The target, the bacterial nucleoid-associated protein DCY42_04440: MKRGGLPKGMAQQIQAMQQKLQQAQQELAKAEVTGSAGGGVVKVTLRGDQTCTKVEIAPEMLADADHEMLQDLVLAAFNQAQEAMAQLTAEKLGPFSSALGM

The starting design, an 80-residue helical minibinder: SDEMRQLAELAEESGFFEFLERLAPDSPRFRELRDQFREAIEEGDFEEALQYAFQGALEAGMGMLEALQQLFRFLRRVLD

Predicted structure:
Amino acid sequence: MKRGGLPKGMAQQIQAMQQKLQQAQQELAKAEVTGSAGGGVVKVTLRGDQTCTKVEIAPEMLADADHEMLQDLVLAAFNQAQEAMAQLTAEKLGPFSSALGM
Amino acid sequence: SDEMRQLAELAEESGFFEFLERLAPDSPRFRELRDQFREAIEEGDFEEALQYAFQGALEAGMGMLEALQQLFRFLRRVLD
Repeated sequence: MKRGGLPKGMAQQIQAMQQKLQQAQQELAKAEVTGSAGGGVVKVTLRGDQTCTKVEIAPEMLADADHEMLQDLVLAAFNQAQEAMAQLTAEKLGPFSSALGM
Repeated sequence: SDEMRQLAELAEESGFFEFLERLAPDSPRFRELRDQFREAIEEGDFEEALQYAFQGALEAGMGMLEALQQLFRFLRRVLD
């Protein structure tokens, strides 16, 4: 493969962007987001490596013993946490897509 | 913009779309993106060429992070 005339600084710029992208991936893998439902009576915390690290249920929810409502609130909290993770991912990767003209 | 032009030319030289063709399902949308990428390079619209390469990676089933990682990996190979 022949690349006569290309600036030598281009390889260093690409390497630096690749290193920053790897750092962003590592930060995303450790990042946590929390989704909530029912005004905060259910909260679900996800980490960027796809681990659910915490589920919080307000004690008054358990006292009422409506398990179908609880199931719906957990589903809603989980889906909100997934949306928050998608937003965080877009924020962390946005500079790289902007650098590519996207 | 000169940096975007150089990146688009390196992406073409790396064989990035040929790599994506081996991964992607048979898709008229993917073939259209490939043709648009080639046309953009020939017309000197290098910022658009990089956009089509990125969209091609997404059409091949990559997430945004993986698409960026693979594009830089191929560009790095051309520069070595």

The site took in two stretches of the target, Met1 to Gln25 and Thr89 to Met102, both partly helical and rich in methionine and leucine. The starting design had no reliable placement on it. All structures and changes in binding described here came from computation, with nothing measured. Each trial altered the best binder so far, called the template.

Trial 1 changed Leu68 to Arg and Leu79 to Phe in binder helix 5, where no contacts could yet be assigned. The pair appeared to impair predicted binding and was dropped. The binder still had no clear position, so contacts could not explain the loss.

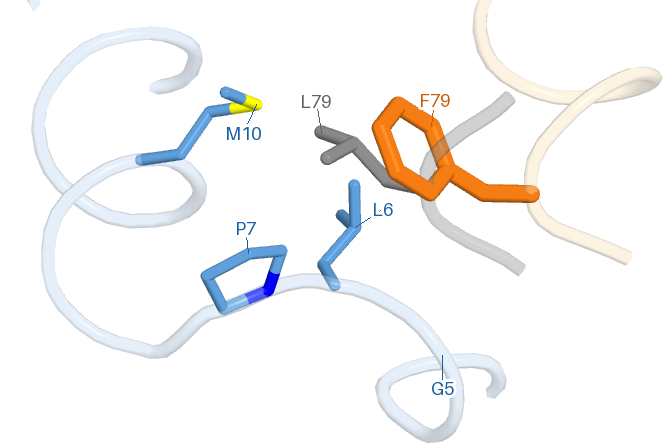
Leu79 to Phe near target Leu6, Pro7 and Met10, with the old binder overlaid on the new pose, the old side chain gray, the new one orange and target residues blue. Dashes in these pictures mark polar contacts in a single prediction; some don't hold up in repeat predictions, and the text doesn't count them.

Trial 2 changed Gln51 to Arg in helix 4 and Val78 to Ala in helix 5, neither with known partners. With these replacements, the binder's modelled hold was about the same. Its placement stayed uncertain, and neither was kept.

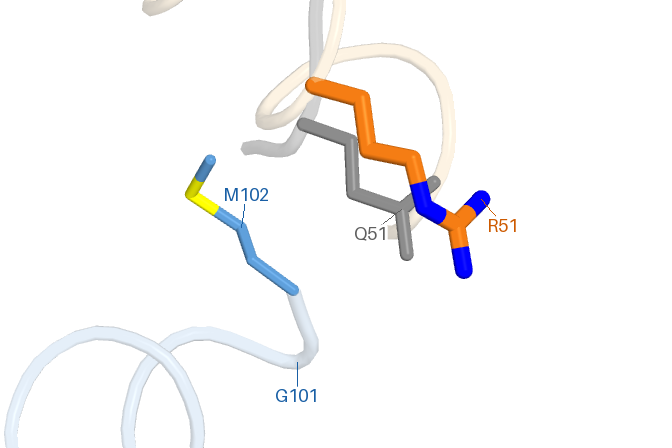
Gln51 to Arg beside target Gly101 and Met102.

Trial 3 changed Leu79 to Ala, again with no established contacts. Once it was introduced, the computed interaction persisted essentially unaltered. No dependable binding mode emerged, and the starting design remained the template.

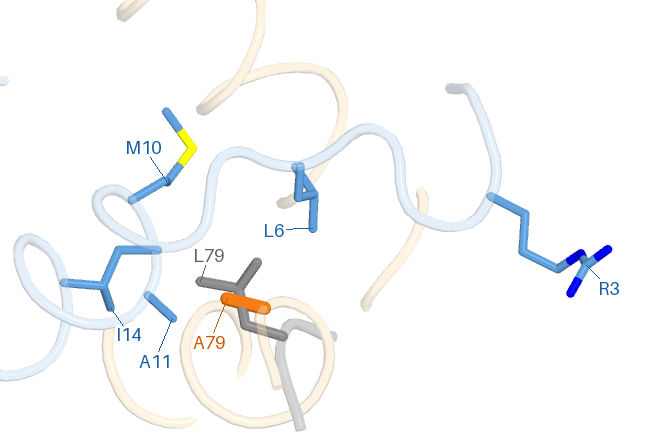
Leu79 to Ala near target Leu6, Met10 and Ala11.

Trial 4 changed Leu65 to Tyr, at another helix 5 position without assigned partners. This left the design a stronger predicted binder, and it became the template. The complex now had a defined arrangement, with Tyr65 against target Leu21 and Gln25. The broad ring probably helped anchor the binder by covering more of that target helix.

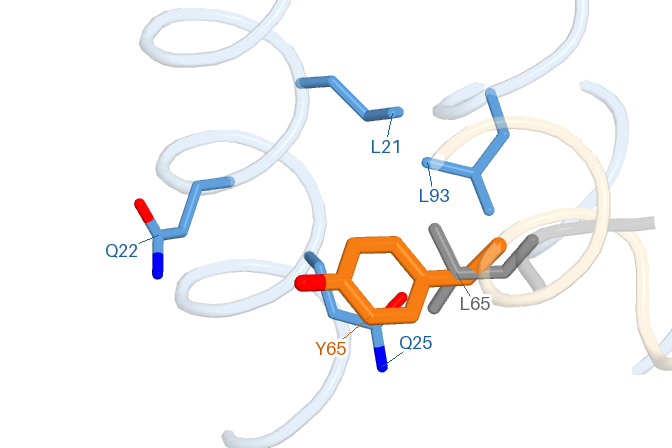
Leu65 to Tyr near target Leu21, Gln22, Gln25 and Leu93.

Trial 5 changed Gln6 to His in helix 1 and Leu50 to Met in helix 4. Gln6 had no consistent partner, while Leu50 grazed target Met102. The pair appeared to impair modelled binding and was discarded. The placement became uncertain again, and neither replacement could be blamed separately.

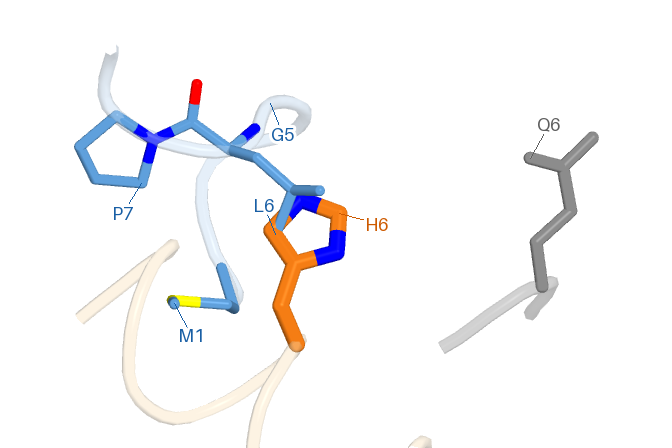
Gln6 to His, overlaid on the template's pose, near target Met1, Leu6 and Pro7.

Trial 6 changed Glu3 to Asp and Phe54 to Ser. Glu3 brushed target Leu6, and Phe54 rested on target Ser97 and Met102. With both replacements, the predicted hold loosened, so the template stayed. The variant had no clear position. Losing an aromatic surface against methionine was a plausible cause, though it was not tested alone.

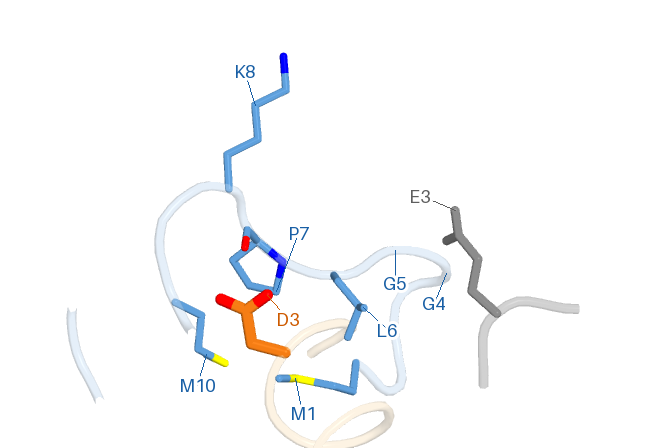
Glu3 to Asp, overlaid on the template's pose, near target Leu6, Pro7 and Lys8.

Trial 7 changed Glu3 to Ser, revisiting that light contact with target Leu6. Once serine was introduced, the computed interaction stayed much the same, and it was not kept. Ser3 found no lasting partner, while binder Gln51 gained packing against target Met102. The glutamate apparently contributed little in this template.

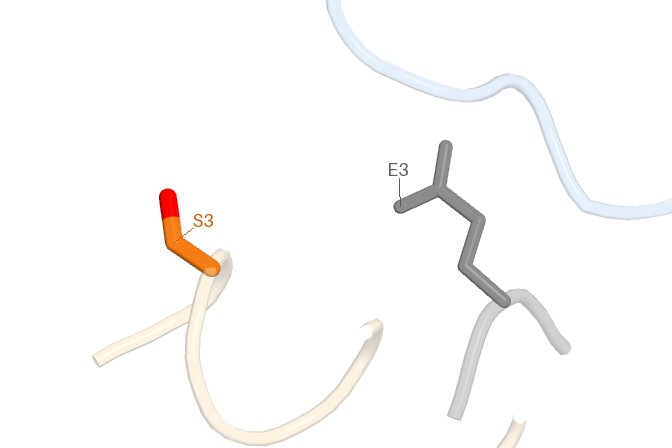
Glu3 to Ser, with the old binder overlaid on the new pose and no target residue close enough to draw.

Trial 8 changed Gln51 to Arg, where the glutamine hydrogen-bonded to the backbone of target Gly101. The replacement left a roughly equally good predicted binder and was not adopted. Arginine made the same bond, suggesting that either long hydrogen-bond donor could serve and that the charge added little.

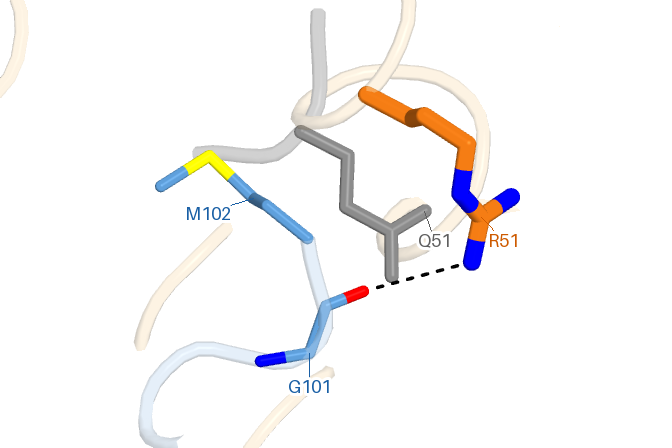
Gln51 to Arg next to target Gly101 and Met102.

Trial 9 combined Met4 to Ile, Leu50 to Met and Leu79 to Ala. Met4 had no regular contact, Leu50 skimmed target Met102, and Leu79 lay against target Leu6, Met10 and Ala11. The set appeared to improve predicted binding and became the template.

Ile4 now met target Leu100 and Gly101, Met50 reached target Leu100, and Ala79 retained target Met10 and Ala11. Binder Leu7 and Leu71 also closed on that leucine, and binder Gln51 on target Met102. Enclosing target Leu100 in nonpolar side chains probably helped, but no single replacement could take the credit.

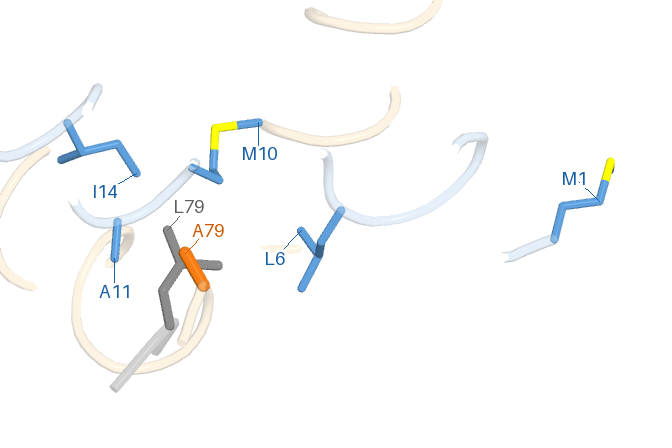
Leu79 to Ala near target Leu6, Met10, Ala11 and Ile14.

Trial 10 changed Leu75 to Thr in helix 5, where the leucine lightly touched target Ile14 and Leu100. With threonine, the modelled hold loosened, and leucine stayed. The binder sat differently, with Thr75 packing against target Gln18 and making a backbone hydrogen bond to it. A small polar residue probably suited the original greasy patch poorly, and the new bond did not compensate.

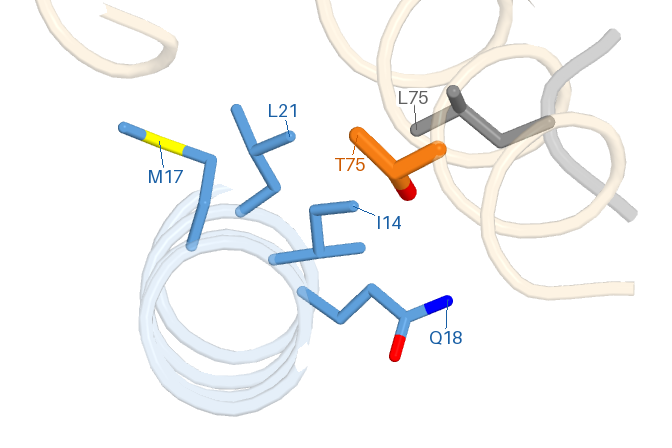
Leu75 to Thr near target Ile14, Met17 and Gln18, with the old binder overlaid on the new pose.

Trial 11 changed Arg76 to Tyr. The arginine lay along target Ala11, Ile14 and Gln15 and hydrogen-bonded to target Gln18. Once tyrosine was introduced, the predicted interaction strengthened, and it was carried forward. Tyr76 kept the packing partners without the bond, and binder Gln69 lost its own bond to target Gln18 and its contact with target Leu21. A rigid, uncharged ring may have covered this surface well enough to outweigh those losses.

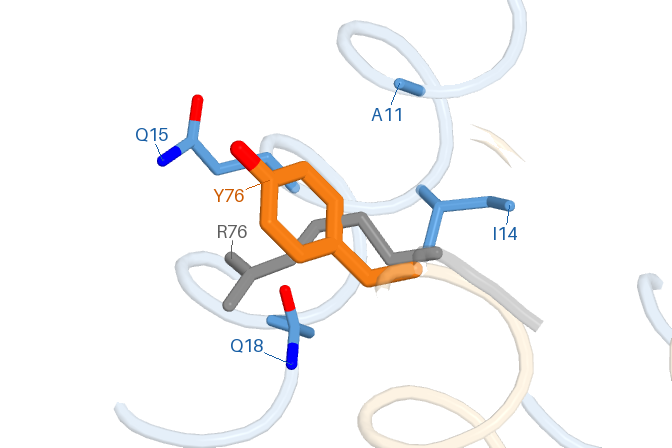
Arg76 to Tyr beside target Ala11, Ile14, Gln15 and Gln18.

Trial 12 changed Leu10 to Phe in helix 1, where the leucine rested on target Leu6. This left a far weaker predicted binder and was rejected. Phe10 had no stable contact, binder Ile4 lost target Gly101, and binder Gln6 lost target Pro7 and Met10. The larger ring probably upset the fit between helix 1 and the target's N-terminal loop.

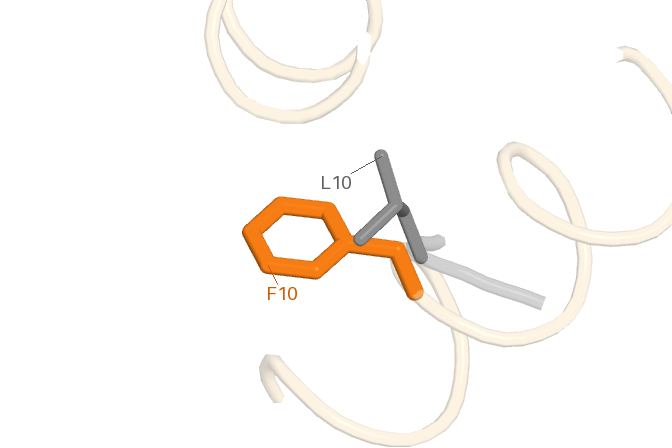
Leu10 to Phe, with the old binder overlaid on the new pose and no target residue within drawing range.

Trial 13 combined Leu10 to Phe, Tyr65 to Asp and Leu75 to Phe. On the target, the first position touched Leu6, the second Leu21 and Gln25, and the third Ile14. The set appeared to impair computed binding severely and was dropped. No reliable placement remained. Phe10 had already been costly alone, so any further harm from the other replacements could not be separated out.

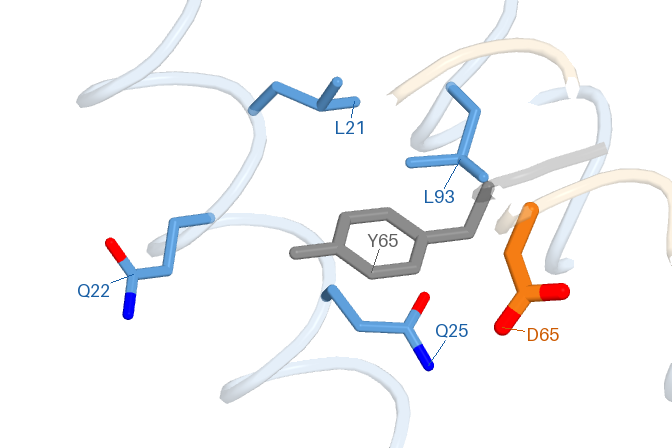
Tyr65 to Asp, overlaid on the template's pose, near target Leu21, Gln25 and Leu93.

Trial 14 changed Val78 to Ile near the end of helix 5, where the valine just reached target Arg3 and Leu6. With isoleucine, the predicted hold loosened sharply, so valine stayed. Ile78 made a backbone hydrogen bond to target Arg3, but binder Ile4 lost target Gly101 and binder Leu7 lost target Leu100. Even one added carbon may have disturbed packing elsewhere in the interface.

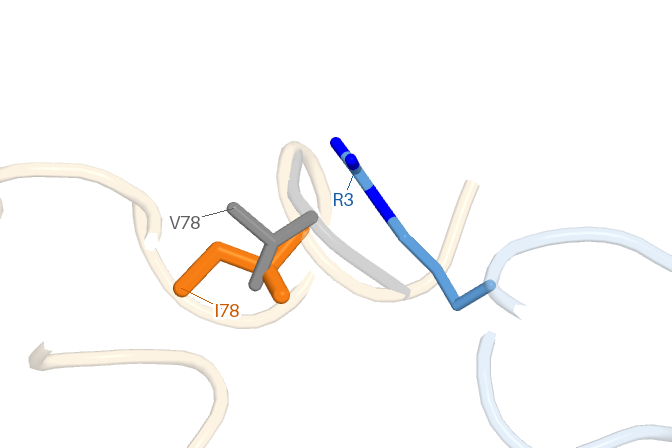
Val78 to Ile beside target Arg3.

Trial 15 changed Val78 to Asp, at the same glancing contact with target Arg3 and Leu6. Once aspartate was introduced, the modelled interaction weakened greatly, and it was discarded. Despite the prospect of pairing with the arginine, the binder had no settled position. Together with the isoleucine result, this suggested that both valine's size and its nonpolar character mattered.

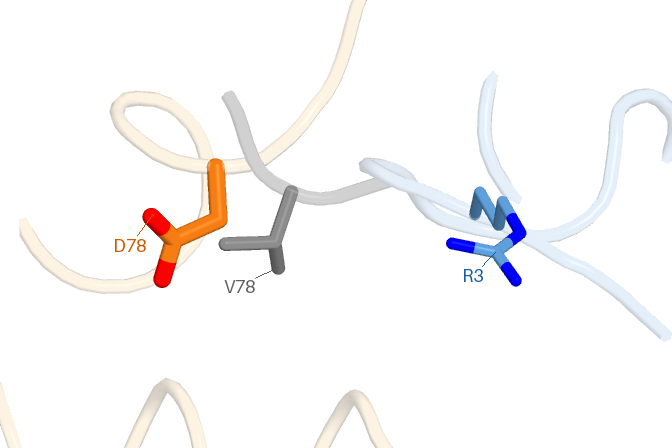
Val78 to Asp beside target Arg3.

Trial 16 combined Leu10 to Gln, Arg73 to Leu and Val78 to Phe. Leu10 sat against target Leu6, while Arg73 grazed target Gln18 and Val78 grazed target Arg3 and Leu6. These replacements left a much weaker predicted binder, and none was kept. No contacts could be assigned with confidence. Positions 10 and 78 had both been sensitive, making them likely but unproven causes.

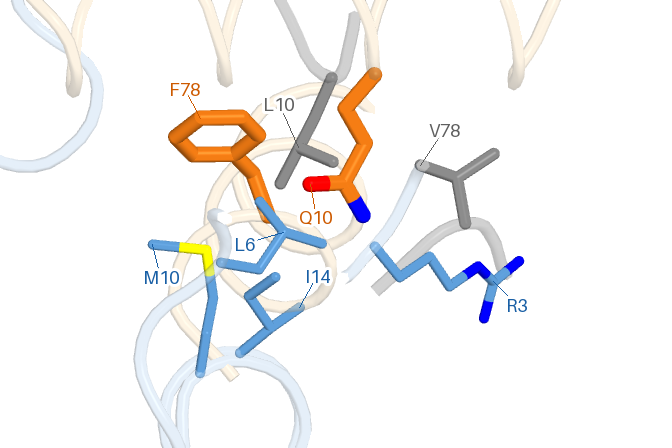
Leu10 to Gln and Val78 to Phe, overlaid on the template's pose, near target Arg3, Leu6 and Met10.

Trial 17 changed Met50 to Val, where the methionine pressed against target Leu100. This appeared to impair predicted binding badly, and methionine stayed. Val50 still touched that leucine, but binder Leu7 and Leu71 no longer did. Binder Ile4 also lost target Gly101, although binder Gln51 regained its bond to that residue's backbone. The short, branched valine probably could not support the surrounding cluster as flexible methionine had.

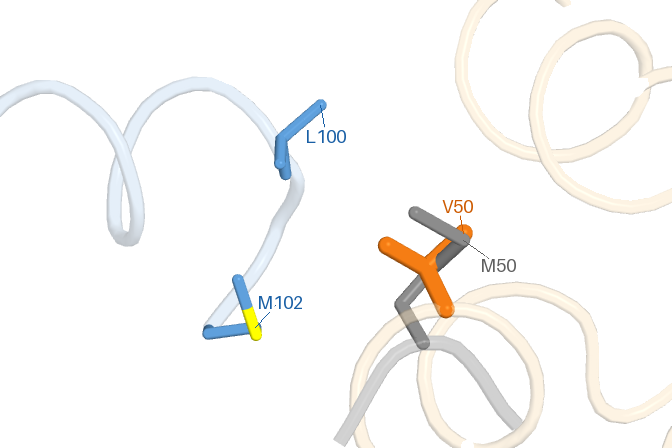
Met50 to Val near target Leu100 and Met102.

Trial 18 changed Leu71 to Asn, at a helix 5 contact with target Leu100. With asparagine, the computed hold loosened drastically, and the template was retained. The binder could no longer be placed reliably. An amide in this nonpolar cluster would likely have shed water without finding hydrogen-bond partners in return.

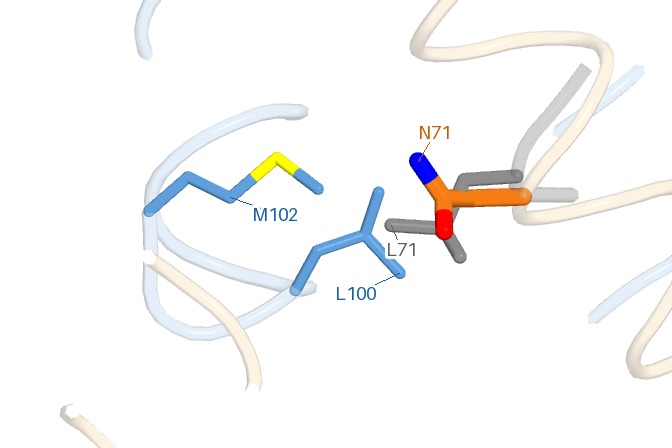
Leu71 to Asn near target Leu100 and Met102.

Trial 19 changed Gln6 to His and Leu7 to Phe in helix 1. Gln6 lay against target Pro7 and Met10, and Leu7 against target Leu100. Once both were introduced, the predicted interaction strengthened, and they were kept.

Both positions held their partners, with His6 adding target Leu6 and Phe7 adding target Met10 and Ile14. Binder Glu3 also gained a hydrogen bond to target Gln13. Phe7 bridging the two target stretches was a plausible benefit, but its share could not be separated from that of His6.

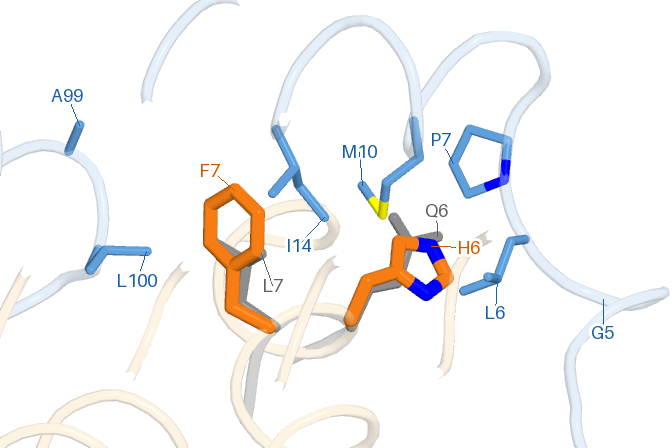
Gln6 to His and Leu7 to Phe near target Leu6, Pro7, Met10, Ile14 and Leu100.

That design was the best overall, with far better predicted binding than the start. It carried Met4 to Ile, Gln6 to His, Leu7 to Phe, Leu50 to Met, Leu65 to Tyr, Arg76 to Tyr and Leu79 to Ala.

Its sequence: SDEIRHFAELAEESGFFEFLERLAPDSPRFRELRDQFREAIEEGDFEEAMQYAFQGALEAGMGMYEALQQLFRFLYRVAD

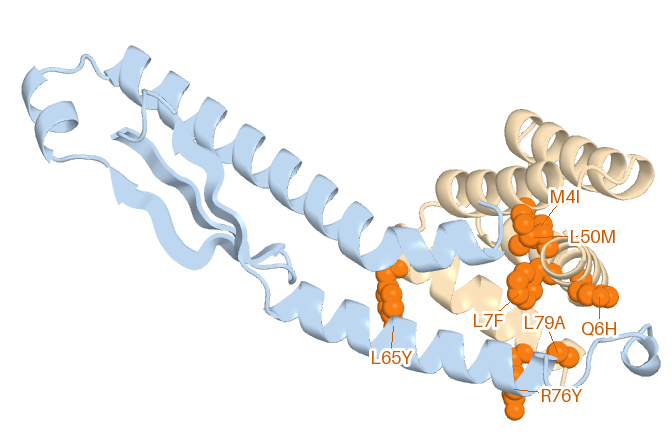
The whole final complex, with the target pale blue, the binder pale orange and side chains that differ from the start as orange spheres.

Against this target, the predictions favored a broad nonpolar face spanning both stretches. Binder helix 5 carried much of it, with aromatic Tyr65 on target Leu21 and Gln25 and Tyr76 on target Ala11, Ile14 and Gln15. Between them, binder Leu68 and Phe72 reached both stretches, though neither was tested alone. Around target Leu100, the favored binder residues were a flexible Met50, a nonpolar Leu71 and an aromatic Phe7, the last introduced along with His6. Binder Ile4, Gln51 and Phe54 covered the neighboring target Gly101 and Met102.

The predictions also favored keeping binder Leu10, Leu75 and Val78, modest as their contacts looked. They argued against a bulky ring at position 10, a short branched residue at 50, polar residues at 71 or 75, and a larger or acidic residue at 78. New hydrogen bonds did not rescue variants whose nonpolar packing had been disturbed.